# Substitutions in a minibinder against DinB

The target was the putative damage-inducible protein DinB from Chloroflexota.

Target sequence: MITREDLVKYVVNVQARTYEAFERLRDEHLGWRPAPGEYTVAELALHIVASRRMNLEAVLSGQPRYPGHEPPPGLTADRLRALCLRTGKKTVAVLTTADLERTIGNLAGDPFPAWKRVLGGLVEHEVHHRSQLCSYLAALGVEPPPLFGLRVEELPR

Starting binder sequence: MKKFNFSEEDNDRLLAFLYRVFRESSDPKITPKERAELKAEAISVLEEYGIVDDSIDPEGSTISQLQSISIAALTN

Predicted complex (target, then binder):
Amino acid sequence: MITREDLVKYVVNVQARTYEAFERLRDEHLGWRPAPGEYTVAELALHIVASRRMNLEAVLSGQPRYPGHEPPPGLTADRLRALCLRTGKKTVAVLTTADLERTIGNLAGDPFPAWKRVLGGLVEHEVHHRSQLCSYLAALGVEPPPLFGLRVEELPR
Amino acid sequence: MKKFNFSEEDNDRLLAFLYRVFRESSDPKITPKERAELKAEAISVLEEYGIVDDSIDPEGSTISQLQSISIAALTN
């Protein structure tokens, strides 16, 4: 059984790797998208932070509310980094005190423990979109962060 | 645990620093020298913010313990 402290550290480590990708955002890239119908860089970054807000609200109140990802006028990479840090601080604050065994509603309204919202919404979903953001960086000629530090050929055999 | 009232900017800086400590300490290629240097830097930063004091032995602490201290300071 993992402890609350271990869960908090685990999620902080996930978010630290997301922040490394946010550190590499550039103002001149925020409007770029890889294809019609795909997120822009700005929309993807905002989707990551908006998803944190929704999932933290669900843990606190039982009601997931998605705040949207429409880029405001004058959005900068620095502002996106600040939002990433602010939602990261909120994550730590919520996870250190919230009742993670509390029954909440999933997106369909079914009974659902808060800890599943954490694993699915704050970990799995974020890792998925962080990978997408790293692919955007690579397409723009920005070296993506070395998230896990090992290449496949370095794995133990 | 001591309560801290950091400015929004200081909270951002402290969290960004904590993120770096998590990333570097979890690097499977980190050497013992690099780990010692990271620990020394973490102690120095935490002293600058007033998080580390006489009730905490920072030189005897592990990076994991310093991470826990930092998390607690951010959530008070």

All structures and binding outcomes described here were computed predictions, not laboratory measurements.

## Mutant 1

The binder received Asn11 to Ser, Phe22 to Ala and Asp27 to Asn. Asn11 had rested against target Lys89, and Phe22 against target Lys9, Val12 and Asn13, while Asp27 had no lasting contact.

Predicted binding was essentially unchanged, so the starting design remained the parent. Ser11 hydrogen-bonded to Lys89, and Ala22 only grazed target Asn13 and Ala16. A gain at one site may have masked a loss at the other.

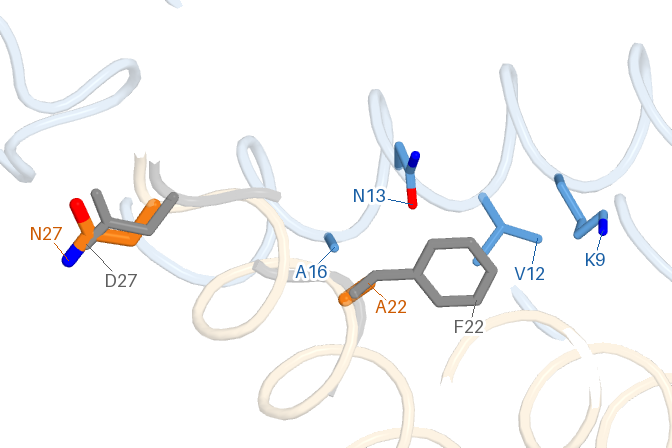
Phe22 to Ala and Asp27 to Asn, with old side chains gray, new ones orange, and target Lys9, Val12, Asn13 and Ala16 blue. Throughout, dashed lines are the polar contacts of just the one model drawn; some don't hold up in repeat predictions, and the text doesn't count them.

## Mutant 2

This mutant combined Phe22 to Met, Ser26 to Ala and Ile71 to Glu. Phe22 had covered target Lys9, Val12 and Asn13, Ser26 had brushed target Asn13 and Arg17, and Ile71 had leaned on target Val8.

It scored far below the parent. Met22 lost Lys9, Ala26 made no contact, and Glu71 left Val8. Binder Ser64 and Ser68 also lost hydrogen bonds. Placing a charge beside nonpolar Val8 was a plausible cause, though it was not tested alone.

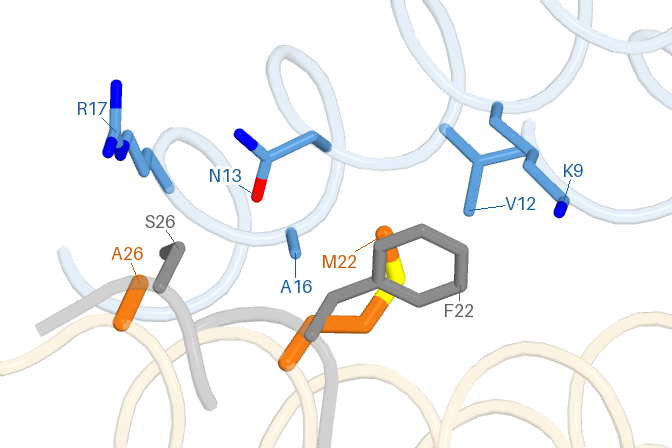
Phe22 to Met and Ser26 to Ala, with target Lys9, Val12, Asn13 and Arg17.

## Mutant 3

Asn11 to Ser was joined by Gln67 to Lys and Ser70 to His, both in helix 3. Asn11 had touched target Lys89, Gln67 had skimmed target Lys9, and Ser70 had no regular partner.

Predicted binding was stronger, and this mutant became the parent. The Ser11 hydroxyl again hydrogen-bonded to Lys89, whereas Lys67 and His70 added no contacts. That bond may have helped, but no single substitution could be credited.

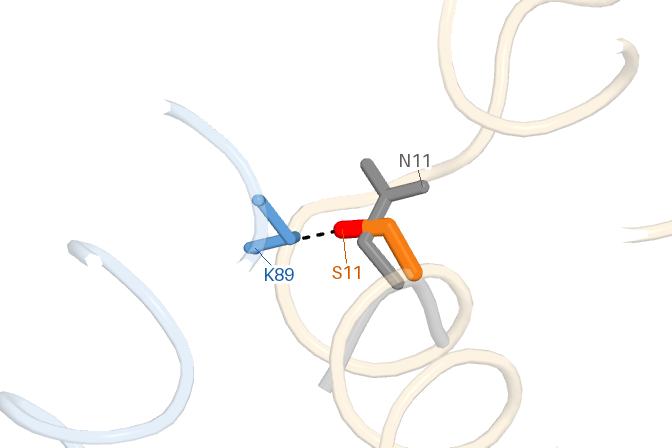
Asn11 to Ser, with target Lys89.

## Mutant 4

Two loop substitutions, Pro28 to Tyr and Lys29 to Arg, accompanied the reversion Lys67 to Gln. Pro28 had lain against target Gly149 and Leu150, Lys29 had formed a salt bridge with target Glu154, and Lys67 had grazed target Lys9.

The mutant underperformed the parent in silico. Tyr28 kept the proline's contacts and hydrogen-bonded to Glu154, but Arg29 made no salt bridge. The cost could have come from the lost ion pair, a less rigid loop or the reversion.

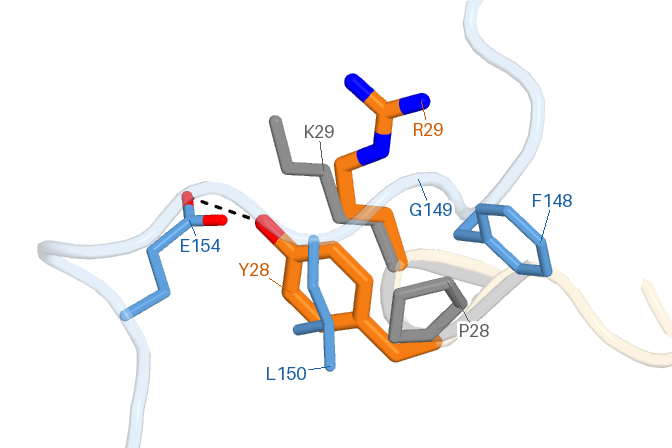
Pro28 to Tyr and Lys29 to Arg, with target Phe148, Gly149, Leu150 and Glu154.

## Mutant 5

Asp27 to Asn was tried alone, at a binder loop position with no persistent target contact.

It scored about level with the parent and was not kept. Asn27 was equally unengaged, suggesting that the charge here mattered little.

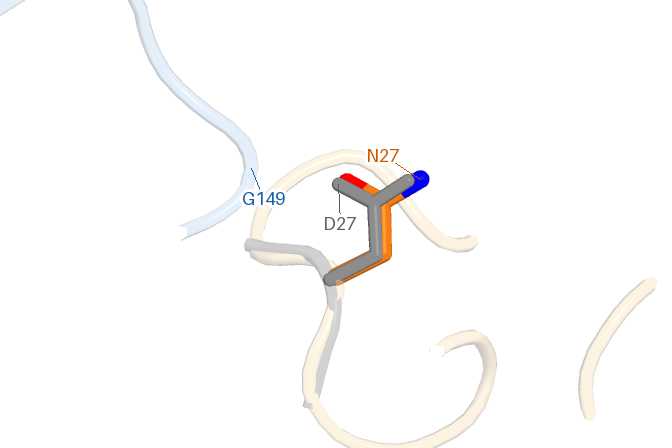
Asp27 to Asn, with target Gly149.

## Mutant 6

The substitutions were Tyr19 to Leu, Arg23 to Asn and Ser68 to Leu. Binder Tyr19, in helix 1, had nestled among target Val12, Gln15, Ala16, Tyr19 and Leu85. Arg23 had touched target Glu20 and formed a salt bridge with Glu23, and Ser68 had hydrogen-bonded to target Glu5 and Lys9.

Predicted binding was much weaker. Leu19 reached only target Ala16 and Tyr19, Asn23 traded the salt bridge for a hydrogen bond to the target Ala16 backbone, and Leu68 kept its neighbors without bonding to them. Losses in packing and polar pairing probably added up.

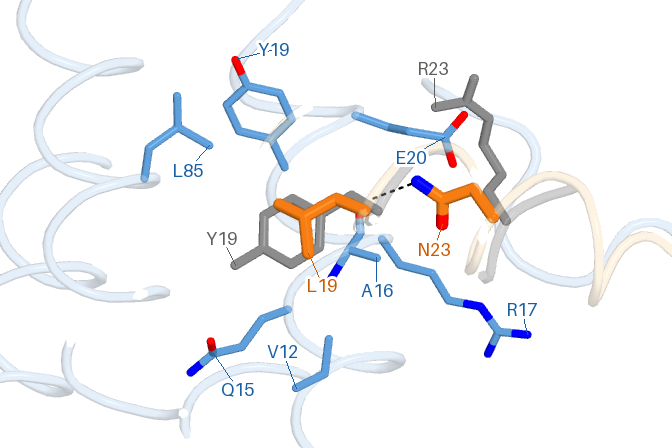
Tyr19 to Leu and Arg23 to Asn, with target Val12, Gln15, Ala16, Tyr19, Glu20 and Leu85.

## Mutant 7

Ser64 to Asp altered a helix 3 residue that had made backbone and side-chain hydrogen bonds to target Lys9.

Predicted binding hardly moved, and the parent was retained. Asp64 kept the backbone bond and formed a salt bridge with Lys9. The cost of stripping water from the charges may have cancelled their attraction.

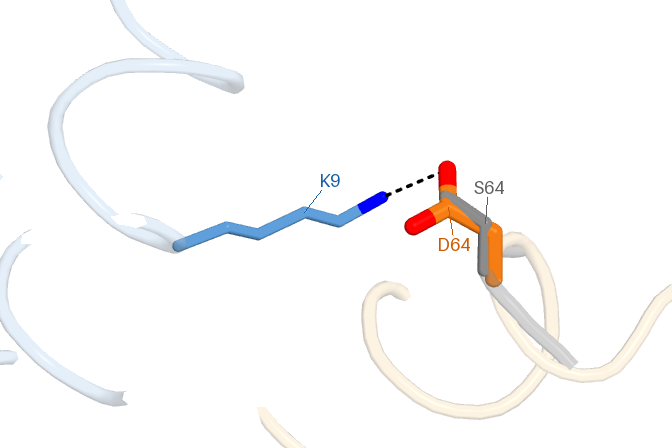
Ser64 to Asp, with target Lys9.

## Mutant 8

Tyr19 to Met replaced the binder ring that had stretched between target Val12 and Leu85.

This mutant scored far below the parent. Met19 touched target Gln15, Ala16 and Tyr19 but missed Val12 and Leu85. A narrow, flexible chain apparently could not cover the same surface as a flat ring.

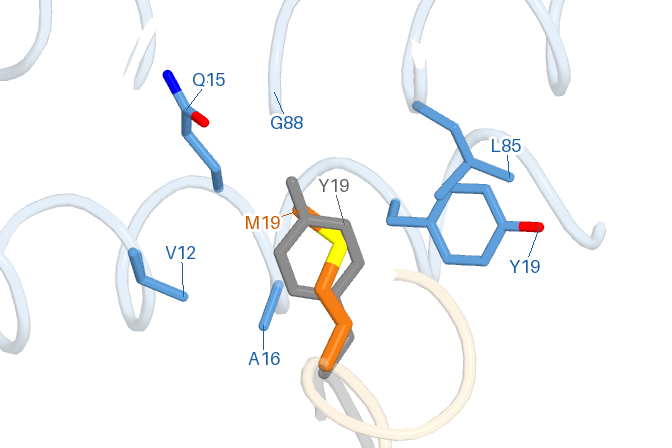
Tyr19 to Met, with target Val12, Gln15, Ala16, Tyr19 and Leu85.

## Mutant 9

Tyr19 to Leu was now made alone, again replacing the ring between target Val12 and Leu85.

Predicted binding was weaker. Leu19 contacted only target Ala16 and Tyr19, so hydrophobicity without reach seemed insufficient. The larger drop in mutant 6 implied an added cost from its other substitutions.

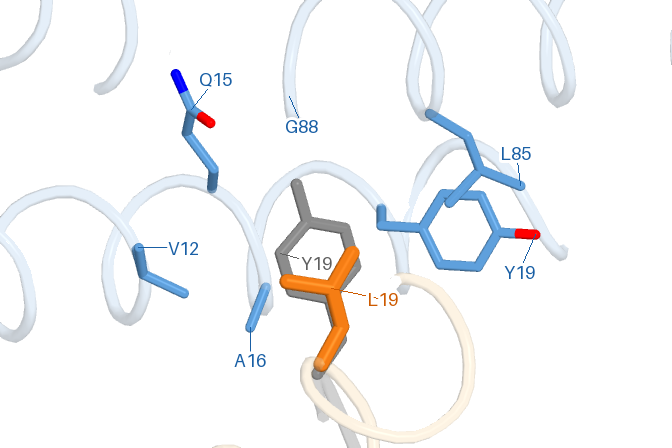
Tyr19 to Leu, with target Val12, Gln15, Ala16, Tyr19 and Leu85.

## Mutant 10

Leu15 to Trp changed a helix 1 residue that had sat against target Leu85, Gly88 and Lys89.

The mutant outperformed the parent in silico and replaced it. Trp15 kept those contacts and extended to target Val92. Nearby, binder Glu8 settled against target Arg86, and binder Asp12 switched its salt bridge from Lys89 to Arg86. Lacking a side chain, Gly88 probably left a hollow suited to the broad indole ring.

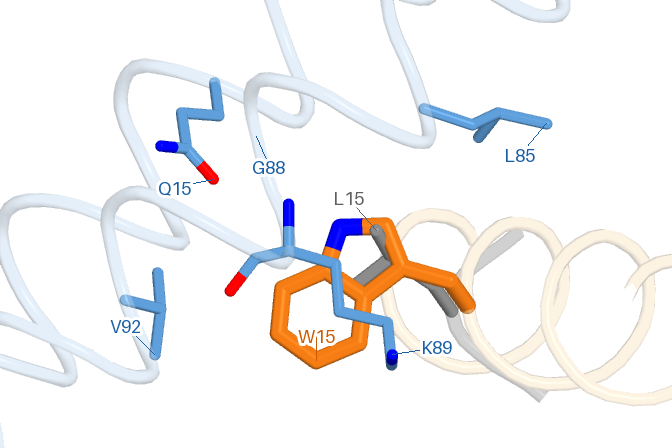
Leu15 to Trp, with target Leu85, Gly88, Lys89 and Val92.

## Mutant 11

Tyr19 to Phe removed only a hydroxyl. In the new parent, this binder tyrosine had hydrogen-bonded to target Gln15 as well as making its ring contacts.

The mutant scored below the parent. Phe19 preserved the packing but not the bond, which suggested that the hydroxyl made its own contribution.

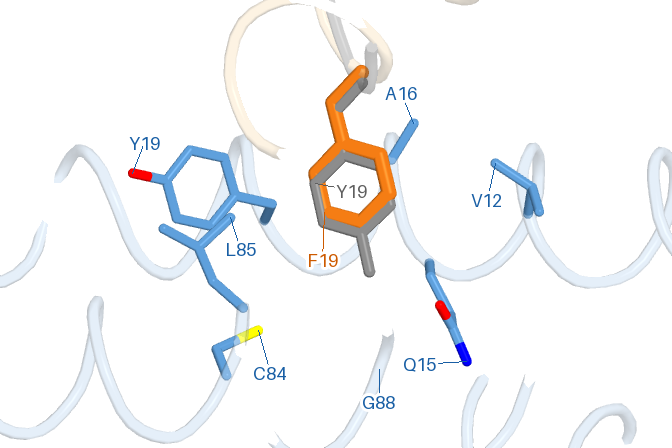
Tyr19 to Phe, with target Val12, Gln15, Ala16, Tyr19 and Leu85.

## Mutant 12

Phe22 to Asn put an amide where the binder's ring had covered target Lys9, Val12 and Asn13.

Weaker predicted binding followed. Asn22 hydrogen-bonded to Asn13 and touched target Ala16, but gave up Lys9 and Val12. Since alanine had been tolerated within mutant 1, polarity may have mattered as well as size.

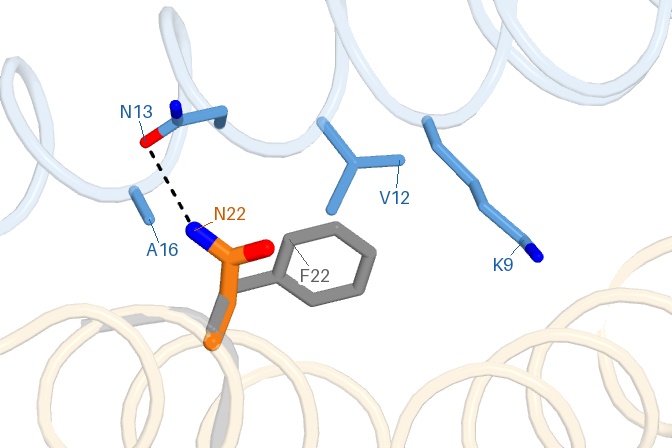
Phe22 to Asn, with target Lys9, Val12, Asn13 and Ala16.

## Mutant 13

This mutant carried Trp15 to Thr, Phe22 to Ile and Ala42 to Leu. Trp15 had spanned target Leu85 to Val92, Phe22 had met target Lys9, Val12 and Asn13, and Ala42 in helix 2 had no stable target contact.

It greatly underperformed the parent in silico. Thr15 retained only Leu85, Ile22 touched target Asn13 and Ala16, and Leu42 stayed uninvolved. Binder Tyr19 also lost its Val12 contact and its bond to target Gln15. Removing both flanking rings may have unsettled that tyrosine.

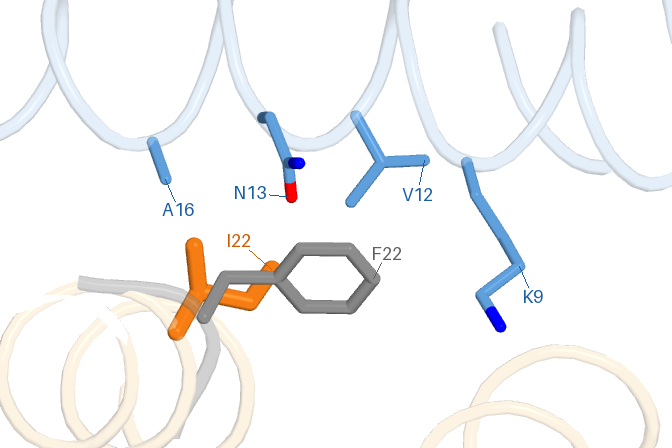
Phe22 to Ile, with target Lys9, Val12, Asn13 and Ala16.

## Mutant 14

Thr75 to Val exchanged a hydroxyl for a methyl group where binder helix 3 met target Ala93.

Mutant and parent scored about alike, and the parent stayed. Val75 made the same contact, which apparently did not need the hydroxyl.

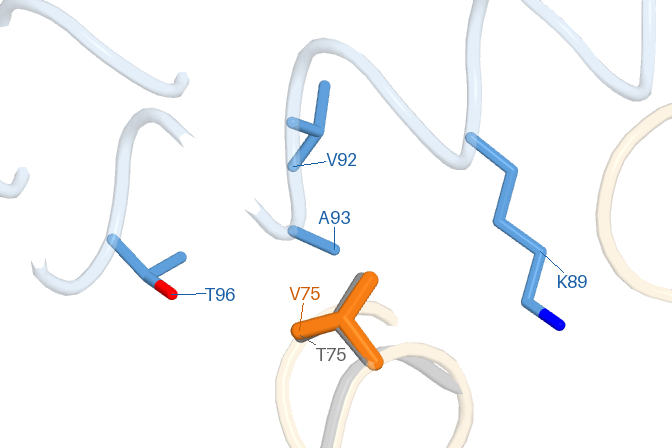
Thr75 to Val, with target Lys89, Val92, Ala93 and Thr96.

## Mutant 15

Glu8 to Ser, Tyr19 to Met and Ile71 to Val were made together. Glu8 had formed a salt bridge with target Arg86, binder Tyr19 had spanned target Val12 and Leu85 while bonding to Gln15, and Ile71 had rested on target Val8.

Predicted binding was weaker. Ser8 lost Arg86, Met19 lost Val12, Leu85 and the hydrogen bond, and Val71 made only glancing contacts. Each loss may have contributed. The contacts did not clearly explain why the drop was milder than for methionine alone in the earlier parent.

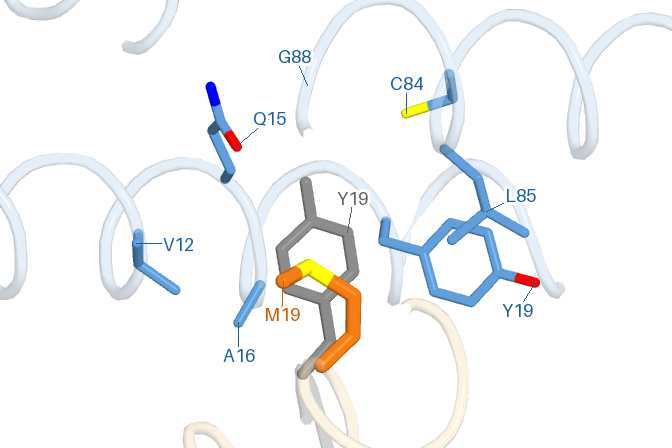
Tyr19 to Met, with target Val12, Gln15, Ala16, Tyr19 and Leu85.

## Mutant 16

Trp15 to Thr was made alone, replacing the indole that had lain across target Leu85, Gly88, Lys89 and Val92.

It scored below the parent. Thr15 reached only Leu85, and binder Tyr19 again lost its hydrogen bond to target Gln15. The tryptophan therefore seemed both to cover target surface and to help position the tyrosine.

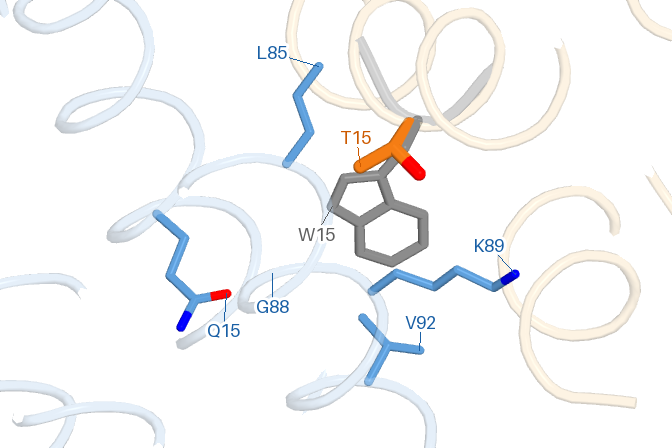
Trp15 to Thr, with target Gln15, Leu85, Gly88, Lys89 and Val92.

## The resulting design

Mutant 10 was the best overall. Carrying Asn11 to Ser, Leu15 to Trp, Gln67 to Lys and Ser70 to His, it scored far above the starting design, and its interface was predicted with confidence.

Final binder sequence: MKKFNFSEEDSDRLWAFLYRVFRESSDPKITPKERAELKAEAISVLEEYGIVDDSIDPEGSTISQLKSIHIAALTN

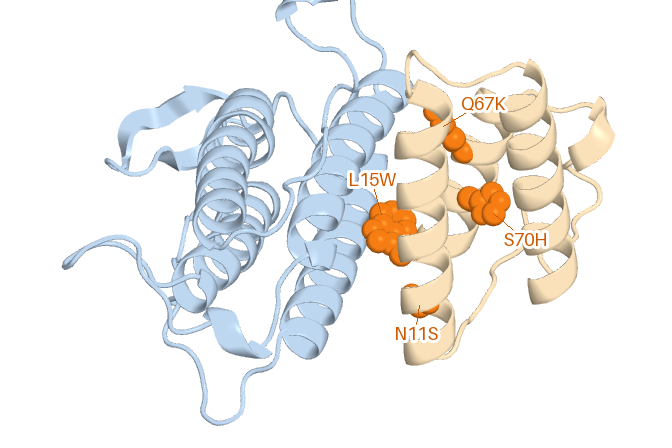
The whole final complex, with the target pale blue, the binder pale orange and the side chains that differ from the start as orange spheres.

## What this target wants from a binder

The predictions favored a row of aromatic side chains along binder helix 1. Position 15 did best with tryptophan, broad enough to cross target Gly88 and reach Val92. Position 19 preferred tyrosine, with its ring between target Val12 and Leu85 and its hydroxyl available to Gln15. At position 22, nonpolar phenylalanine was favored over asparagine.

Around this core, the best model placed acidic Glu8 and Asp12 against target Arg86, the Ser11 hydroxyl against target Lys89, and hydrogen-bonding side chains at positions 64 and 68 against target Lys9. Nonpolar Ile71 met target Val8, and Pro28 met target Gly149 and Leu150. Evidence for these positions was less direct, since most were changed only in combination. Asparagine at 27, aspartate at 64 and valine at 75 were tolerated without benefit.

The predictions argued against shrinking position 15, removing the ring or hydroxyl at 19, and placing a small amide at 22. More tentatively, they disfavored a negative charge at 71 and the loss of polar pairings at 8, 23, 29 and 68.